A minibinder against a Bacteroidota ABC transporter ATPase

The binder covered a mixed surface on an ABC transporter ATPase from Bacteroidota, where charged and nonpolar side chains projected from helices and neighboring loops. All structures and binding effects described here were computed, not measured.

Target sequence, possibly a single domain of the protein: MYVNFNDLNKNSKVWVFQSSPEIPESLLDNISNDSKDFLNQLNSHGNSLKGSFKLIYNHFLVIAVENIENEISGCSIDTITRFIKNLELIYNLSFFDRLIVKYKEHNNIKSTSLHEFKSDCKTKKISDKVTVFNNLVKNIDELENIWETNIQNTWLKRFLDDE

Starting binder, 66 residues: SMRELLEDIAFDIYLEVKQSAKTPKELYEKFKKELLREDKLKKYAESKKGAKEIAKIFKNFVKEDQ

Here is the predicted structure of the unmutated complex.
Amino acid sequence: MYVNFNDLNKNSKVWVFQSSPEIPESLLDNISNDSKDFLNQLNSHGNSLKGSFKLIYNHFLVIAVENIENEISGCSIDTITRFIKNLELIYNLSFFDRLIVKYKEHNNIKSTSLHEFKSDCKTKKISDKVTVFNNLVKNIDELENIWETNIQNTWLKRFLDDE
Amino acid sequence: SMRELLEDIAFDIYLEVKQSAKTPKELYEKFKKELLREDKLKKYAESKKGAKEIAKIFKNFVKEDQ
């Protein structure tokens, strides 16, 4: 059941999907409507689940689903993955490309290859304090507090050191 | 190098699949499956040398979690 994002409690589970390329403005309404339709059909063991989504910076689709404490959720990553895979086919976007790194430079979202990102970190073209996106955040509380974060707080910090 | 690319991506994959896997067997199978979806790694990962390194890398990640 689709609800306003702010109506979800902070322990609600999240999945962050970064798009390659940047999501065209012309597709935002279509993706929003598809996300609402997906969430309205979402259930666990025959019971409706409250869920929401966000499109952030035109680079990220966030899916959030209420968490039922101490119970096995019926909403699996497989169900969410099938939905996102359908979006990829319909809109010719990629949400699962690990070879693309996104970072923030002067309030602009930059996308680069993993290879170029690693090289630019070694040559200090990218700051060792650059803002990156921890797409492995687990719930809304983490999304709000540690999703957009210093590279030092992420696995990408491994590219800052000489090896 | 292909080994270097494998190591850089493998930790990200491990962290991702760990969130959803319920058993050690499921964790390893999901880890391998996601690695094979990386087109640049696929041939290396299917080779005898690549398969040995993947297993070694996975075992090391599991040790570090303990």

The target's loops presented F96, R98, L99 and L136, flanked by helical residues including K85, K118 and W155. The starting binder was the first working design, and each step was made on, and compared with, the working design of the moment.

Step 1. Introducing I to Q at position 13 and E to D at position 16 brought a predicted decline in binding. In the binder's first helix, I13 had rested against target R98, while E16 had formed a salt bridge with R98 and touched L136. The variant could not be placed reliably. A more polar neighbor and a shorter acid may both have suited the arginine less.

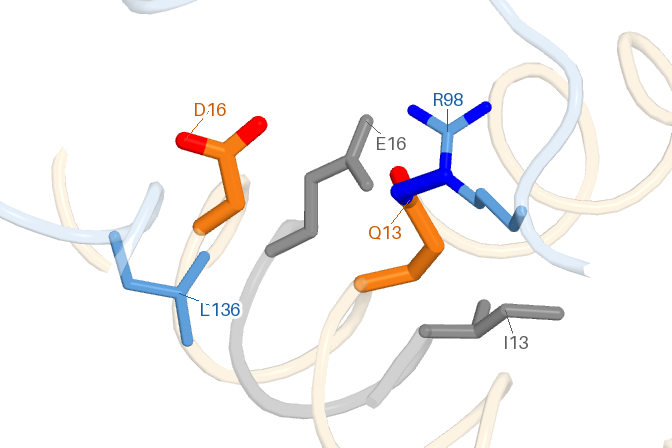
Binder substitutions I13Q and E16D beside target R98 and L136, with old side chains gray, new ones orange and target residues blue. In every panel, a dashed line is a polar contact in that particular model; the discussion ignores those that don't recur across predictions.

Step 2. For E to Q at position 4, D to E at position 8 and I to T at position 9, the computed call was worse. Both first-helix acids had paired with target K118, D8 had also touched F159, and I9 had met L99. With no dependable model, the effects of lost charge, altered reach and added polarity could not be separated.

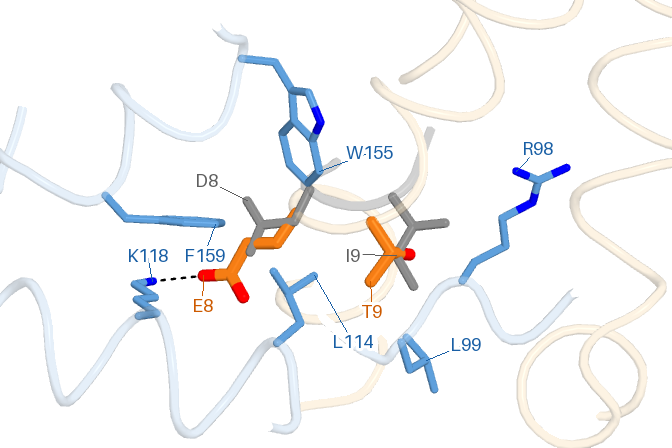
Binder D8E and I9T near target L99, K118 and F159.

Step 3. Taken together, K to R at position 22, E to R at position 38 and K to R at position 40 appeared to disfavor predicted binding. Among these loop residues, K22 had grazed target I72, E38 had paired with R98, and K40 had touched L99. The variant's placement was uncertain, but a positive charge beside R98 was a plausible liability.

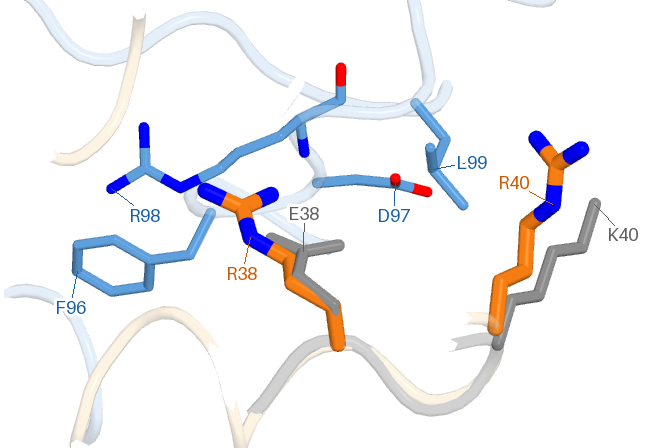
Binder E38R and K40R, overlaid on the earlier pose, near target R98 and L99.

Step 4. The variant with I to D at position 13 and S to V at position 20 showed a predicted loss relative to the working design. In the first helix, S20 had no lasting target contact, so suspicion fell on I13, whose hydrocarbon had lain against target R98. No trustworthy complex emerged to test that inference.

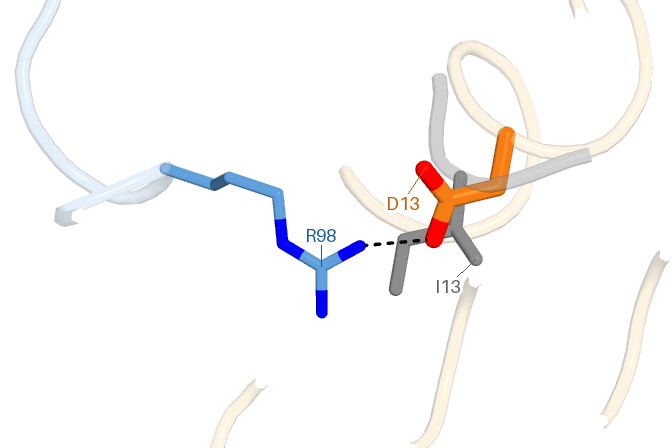
Binder I13D beside target R98.

Step 5. Computed against the working design, I to S at position 13 with Q to M at position 19 was negative for binding. Near the end of the first helix, Q19 had touched target K138 and hydrogen-bonded to the L136 backbone. Methionine could not supply that bond, and serine offered R98 little surface. Either might have mattered, but the variant's position was unresolved.

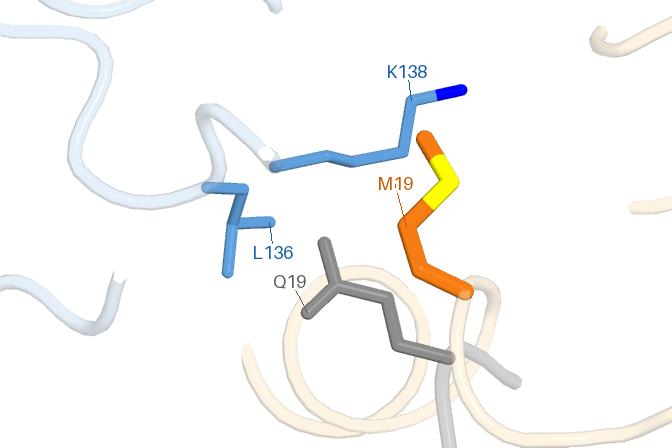
Binder Q19M near target L136 and K138.

Step 6. When L to M at position 15 was introduced, the predicted verdict was impairment. This first-helix leucine had leaned on target L136, and the variant had no reliable placement. Methionine is also nonpolar, so the branched, less flexible shape of leucine may have mattered.

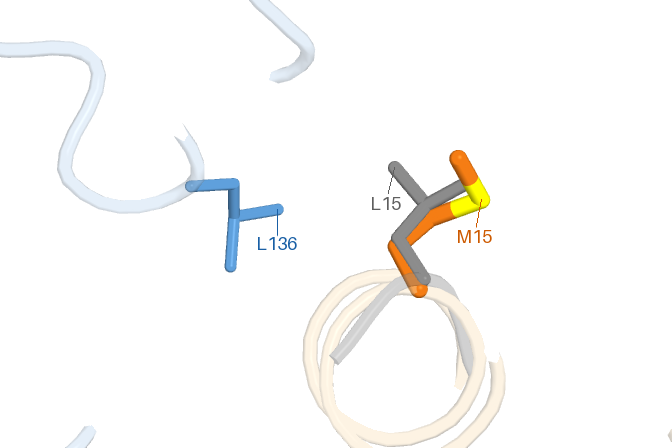
Binder L15M, overlaid on the earlier pose, beside target L136.

Step 7. Introducing E to L at position 16, R to Q at position 37 and E to K at position 38 lowered predicted binding. Replacing second-helix R37 removed a like charge near target K85, but E16 and E38 had both formed salt bridges with R98. Losing those acids and adding a lysine may have outweighed any relief, although no dependable model resulted.

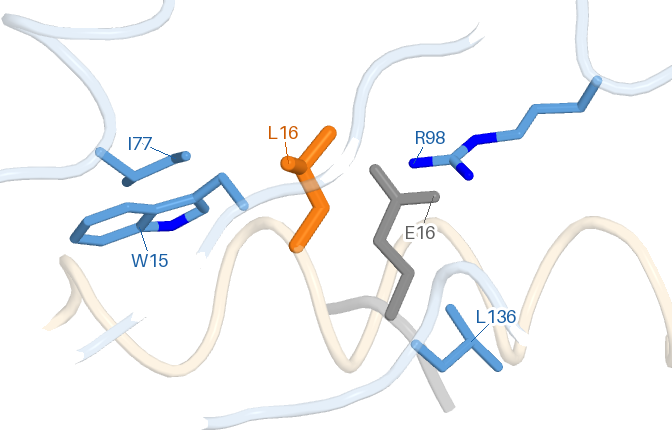
Binder E16L near target I77, R98 and L136.

Step 8. For I to V at position 13, L to M at position 15 and E to A at position 38, the predicted call was worse. Binder I13 and E38 had both met target R98, and L15 had met L136. The variant could not be positioned with confidence. Because methionine at 15 had already been unfavorable alone, little could be inferred about the other substitutions.

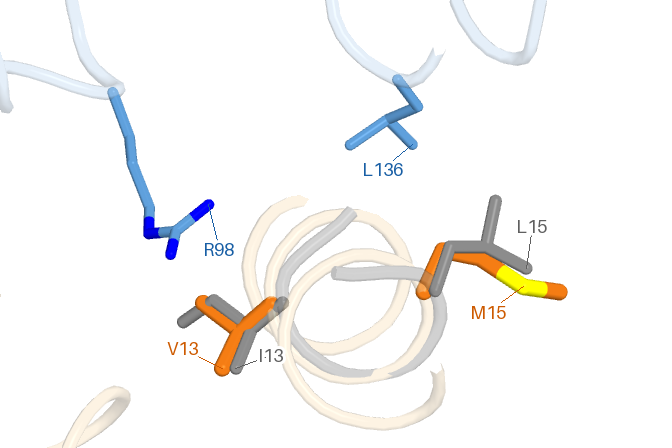
Binder I13V and L15M, overlaid on the earlier pose, near target R98 and L136.

Step 9. On its own, E to P at position 38 appeared to disfavor predicted binding. The loop glutamate had lain against target R98 in a salt bridge. Proline offers no hydrogen-bonding side chain and restricts the backbone, so it may have distorted the loop, though no reliable structure showed this.

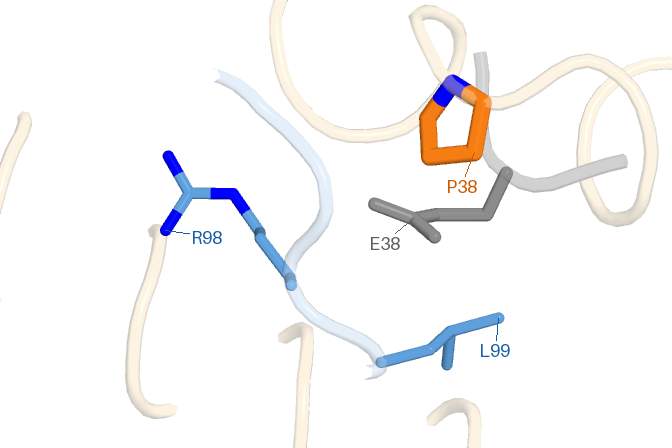
Binder E38P near target R98 and L99.

Step 10. Binding was examined for E to F at position 4, and the prediction was a loss. Near the start of the first helix, E4 had paired with target K118. The variant's placement was doubtful, but an uncharged ring presumably suited this lysine less than an acid did.

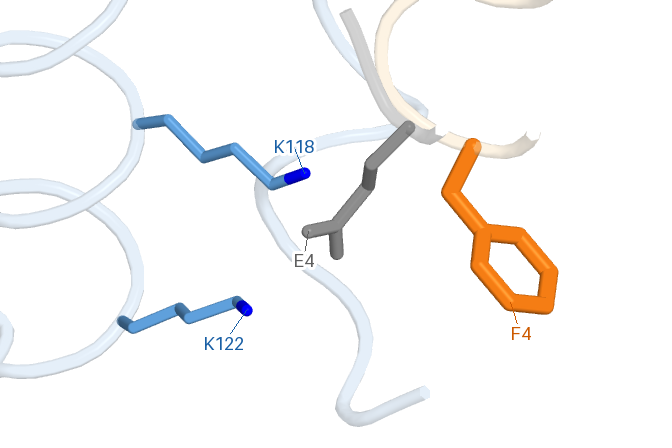
Binder E4F, overlaid on the earlier pose, near target K118 and K122.

Step 11. Computed against the working design, I to V at position 9, S to D at position 20 and E to S at position 38 were positive for binding. Position 9 moved from target L99 to R98, and D20 made no lasting contact. S38 gave up the R98 salt bridge and hydrogen-bonded to the F96 backbone. Binder L5 gained contact with target L114 and H115, and binder K33 paired with target D78. Smaller side chains may have let the binder settle differently, but none could be credited alone. This became the working design.

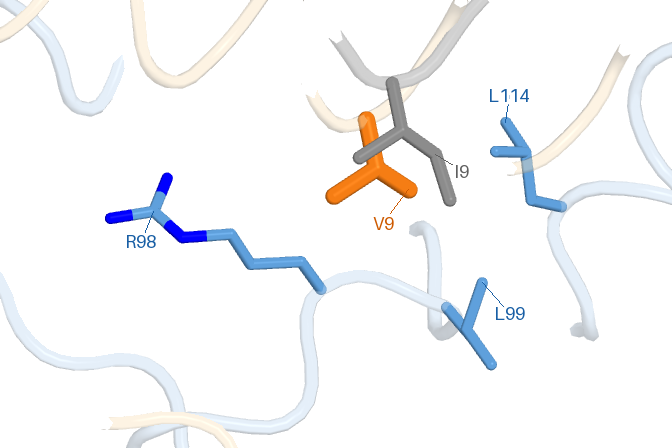
Binder I9V near target R98, L99 and L114.

Step 12. With E to N at position 34, the predicted verdict was a large improvement. This second-helix position exchanged its salt bridge to target R98 for a hydrogen bond, while binder R37 lost its links to target D78 and T81. The contacts did not explain so large a gain, though a shorter, neutral partner may have fitted better around an arginine already near other acids. N34 was carried forward.

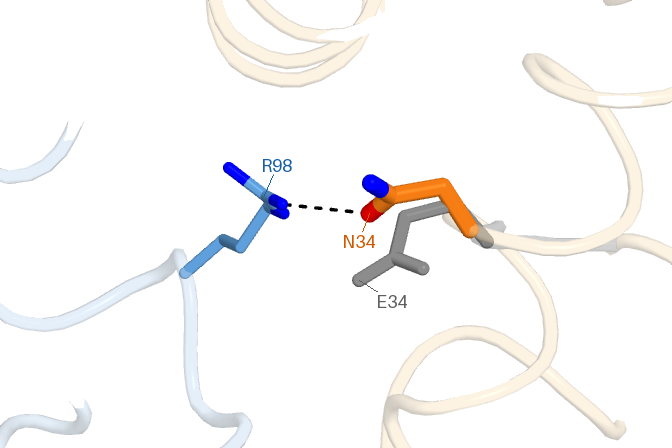
Binder E34N beside target R98.

Step 13. Introducing D to S at position 12 produced essentially no shift in predicted binding. In the middle of the first helix, D12 had paired with target R98 and both touched and hydrogen-bonded to W155. Serine kept only the touch, while binder R37 regained its hydrogen bond to target T81. The charge therefore seemed dispensable, but the working design retained D12.

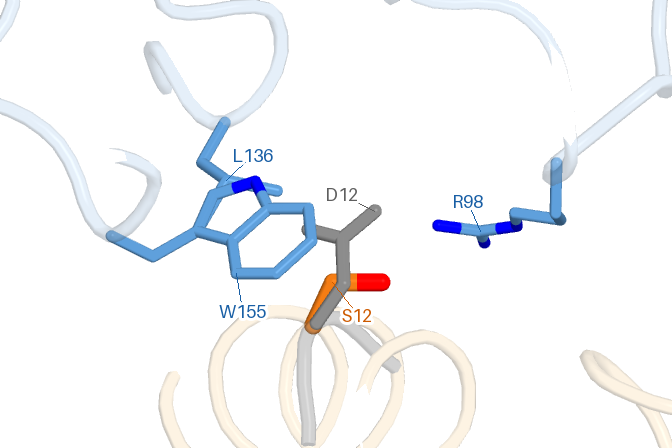
Binder D12S among target R98, L136 and W155.

Step 14. For D to Y at position 12, the computed call was worse. The ring lay against target L136 and W155 without the aspartate's polar bonds. Binder L15 gained contact with L136, and binder D20 paired with target K13, but binder F11 lost W155 and I13 lost R98. The bulk seemed to have displaced its neighbors.

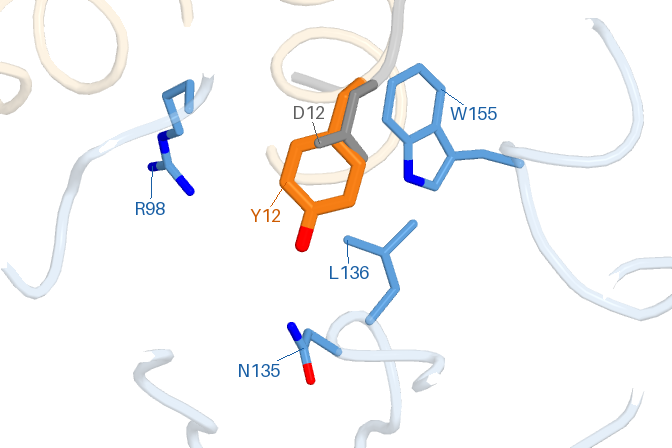
Binder D12Y among target R98, N135, L136 and W155.

Step 15. Taken together, L to Y at position 5, F to D at position 11 and D to W at position 39 strongly disfavored predicted binding. In the first helix, L5 had nestled against target L99, L114 and H115, and F11 against W155 and R158. Loop residue D39 had paired with target K85. No credible complex was obtained, and crowding, lost aromatic contact or lost charge could each have contributed.

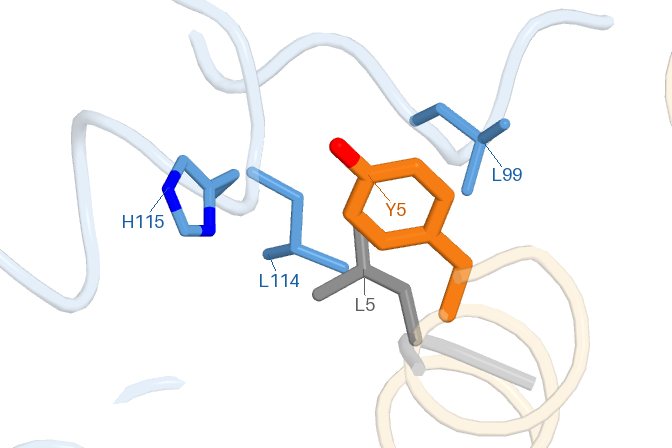
Binder L5Y near target L99, L114 and H115.

Step 16. The variant with M to L at position 2 and D to N at position 12 showed a predicted gain. At the start of the first helix, M2 had only brushed target L99, and L2 made no lasting contact. N12 dropped the R98 salt bridge but still touched and hydrogen-bonded to W155, and binder L41, in the third helix, came against R98. The compact, neutral amide seemed the likelier cause, though it was not tested alone. Both substitutions entered the working design.

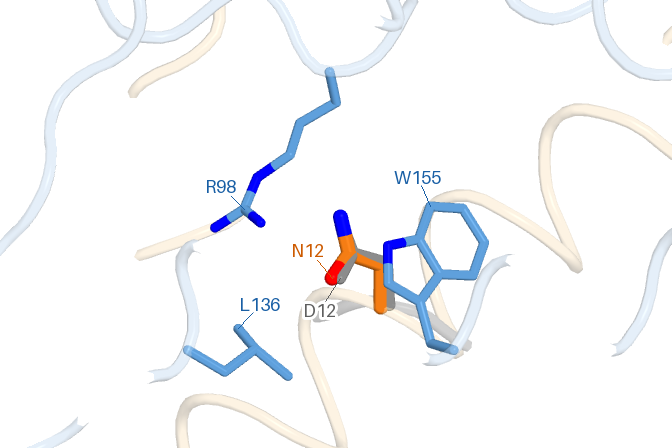
Binder D12N among target R98, L136 and W155.

Step 17. Computed against the working design, D to L at position 39 was strongly negative for binding. The loop aspartate had paired with target K85, despite lying near E88, whereas leucine found no steady partner. Binder R37 lost its backbone hydrogen bond with K85 and now lay against that like charge. Binder N12 switched its hydrogen bond from target W155 to R98, and N34 lost its bond to R98. The acid had apparently anchored the wider network.

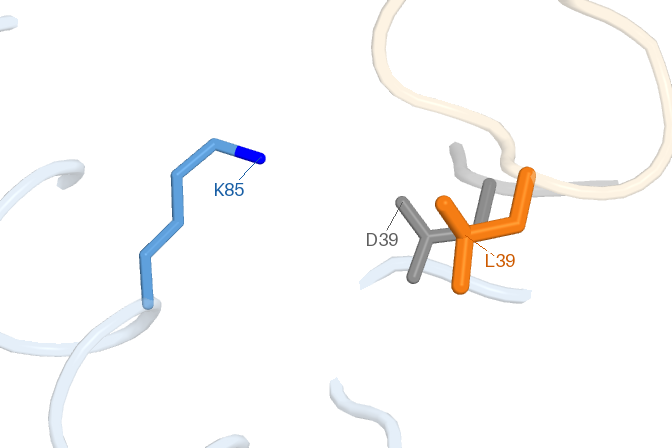
Binder D39L beside target K85.

Step 18. When N to Y at position 12 and Q to K at position 19 were introduced, the predicted verdict was severe impairment. Y12 touched target R98, L136 and W155 but lost the W155 hydrogen bond. K19 lay against L136 and K138 and bonded to the V137 backbone instead of that of L136. Binder N34 lost its bond to R98, and R37 and S38 lost target F96. As in step 14, tyrosine may have been too bulky, although lysine beside K138 could also have contributed.

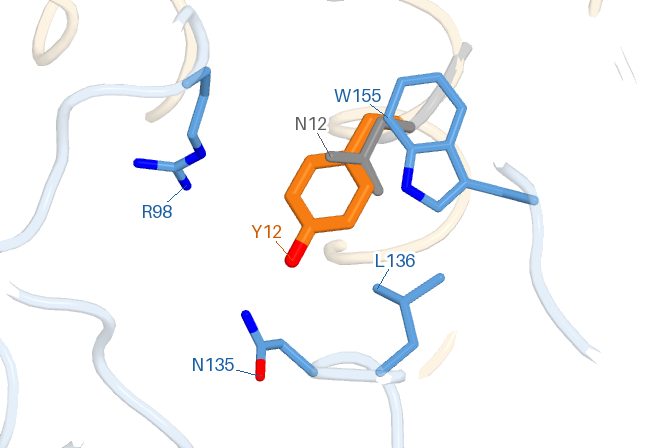
Binder N12Y among target R98, N135, L136 and W155.

Step 19. Introducing F to Y at position 11 left predicted binding about the same. Either first-helix ring rested against target W155 and R158, and the added hydroxyl found no evident partner. The working design kept F11.

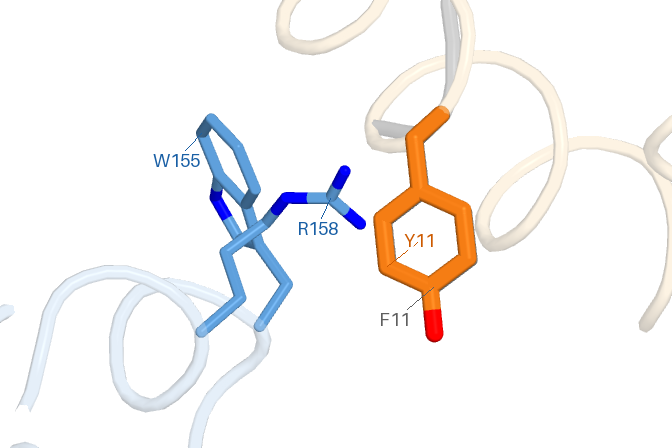
Binder F11Y beside target W155 and R158.

The best design came from step 16 and combined the substitutions of steps 11, 12 and 16. Its interface was modelled with confidence, and its predicted binding was far better than that of the start.

Final binder: SLRELLEDVAFNIYLEVKQDAKTPKELYEKFKKNLLRSDKLKKYAESKKGAKEIAKIFKNFVKEDQ

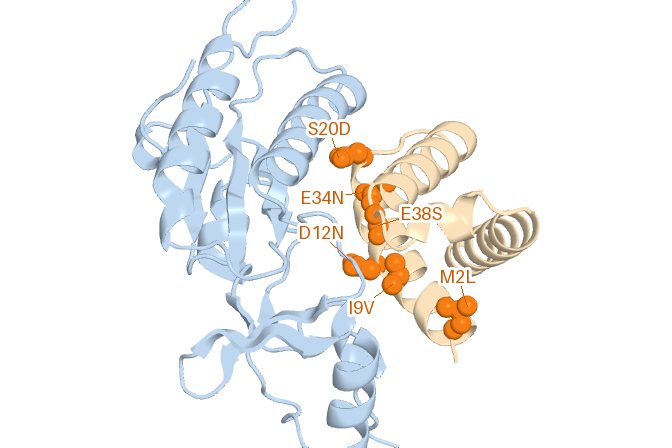
The final complex, with the target pale blue, the binder pale orange and side chains that differ from the start as orange spheres.

The predictions favored a binder that surrounded target R98 with mixed chemistry: nonpolar V9, I13 and L41, acidic E16 and, with the clearest single benefit, neutral N34. They favored a small polar residue at position 12 and an aromatic ring at 11 against target W155, and an acid at 39 opposite target K85. With less direct evidence, they supported binder L5 against target L114 and H115, D8 paired with K118 and R158, Q19 and S38 bonded to the target backbone, and K33 and K40 paired with D78 and D97. They disfavored tyrosine at 12, leucine at 39 and, in the starting design, phenylalanine at 4, methionine at 15 and proline at 38. Around R98, fit appeared to matter more than additional salt bridges.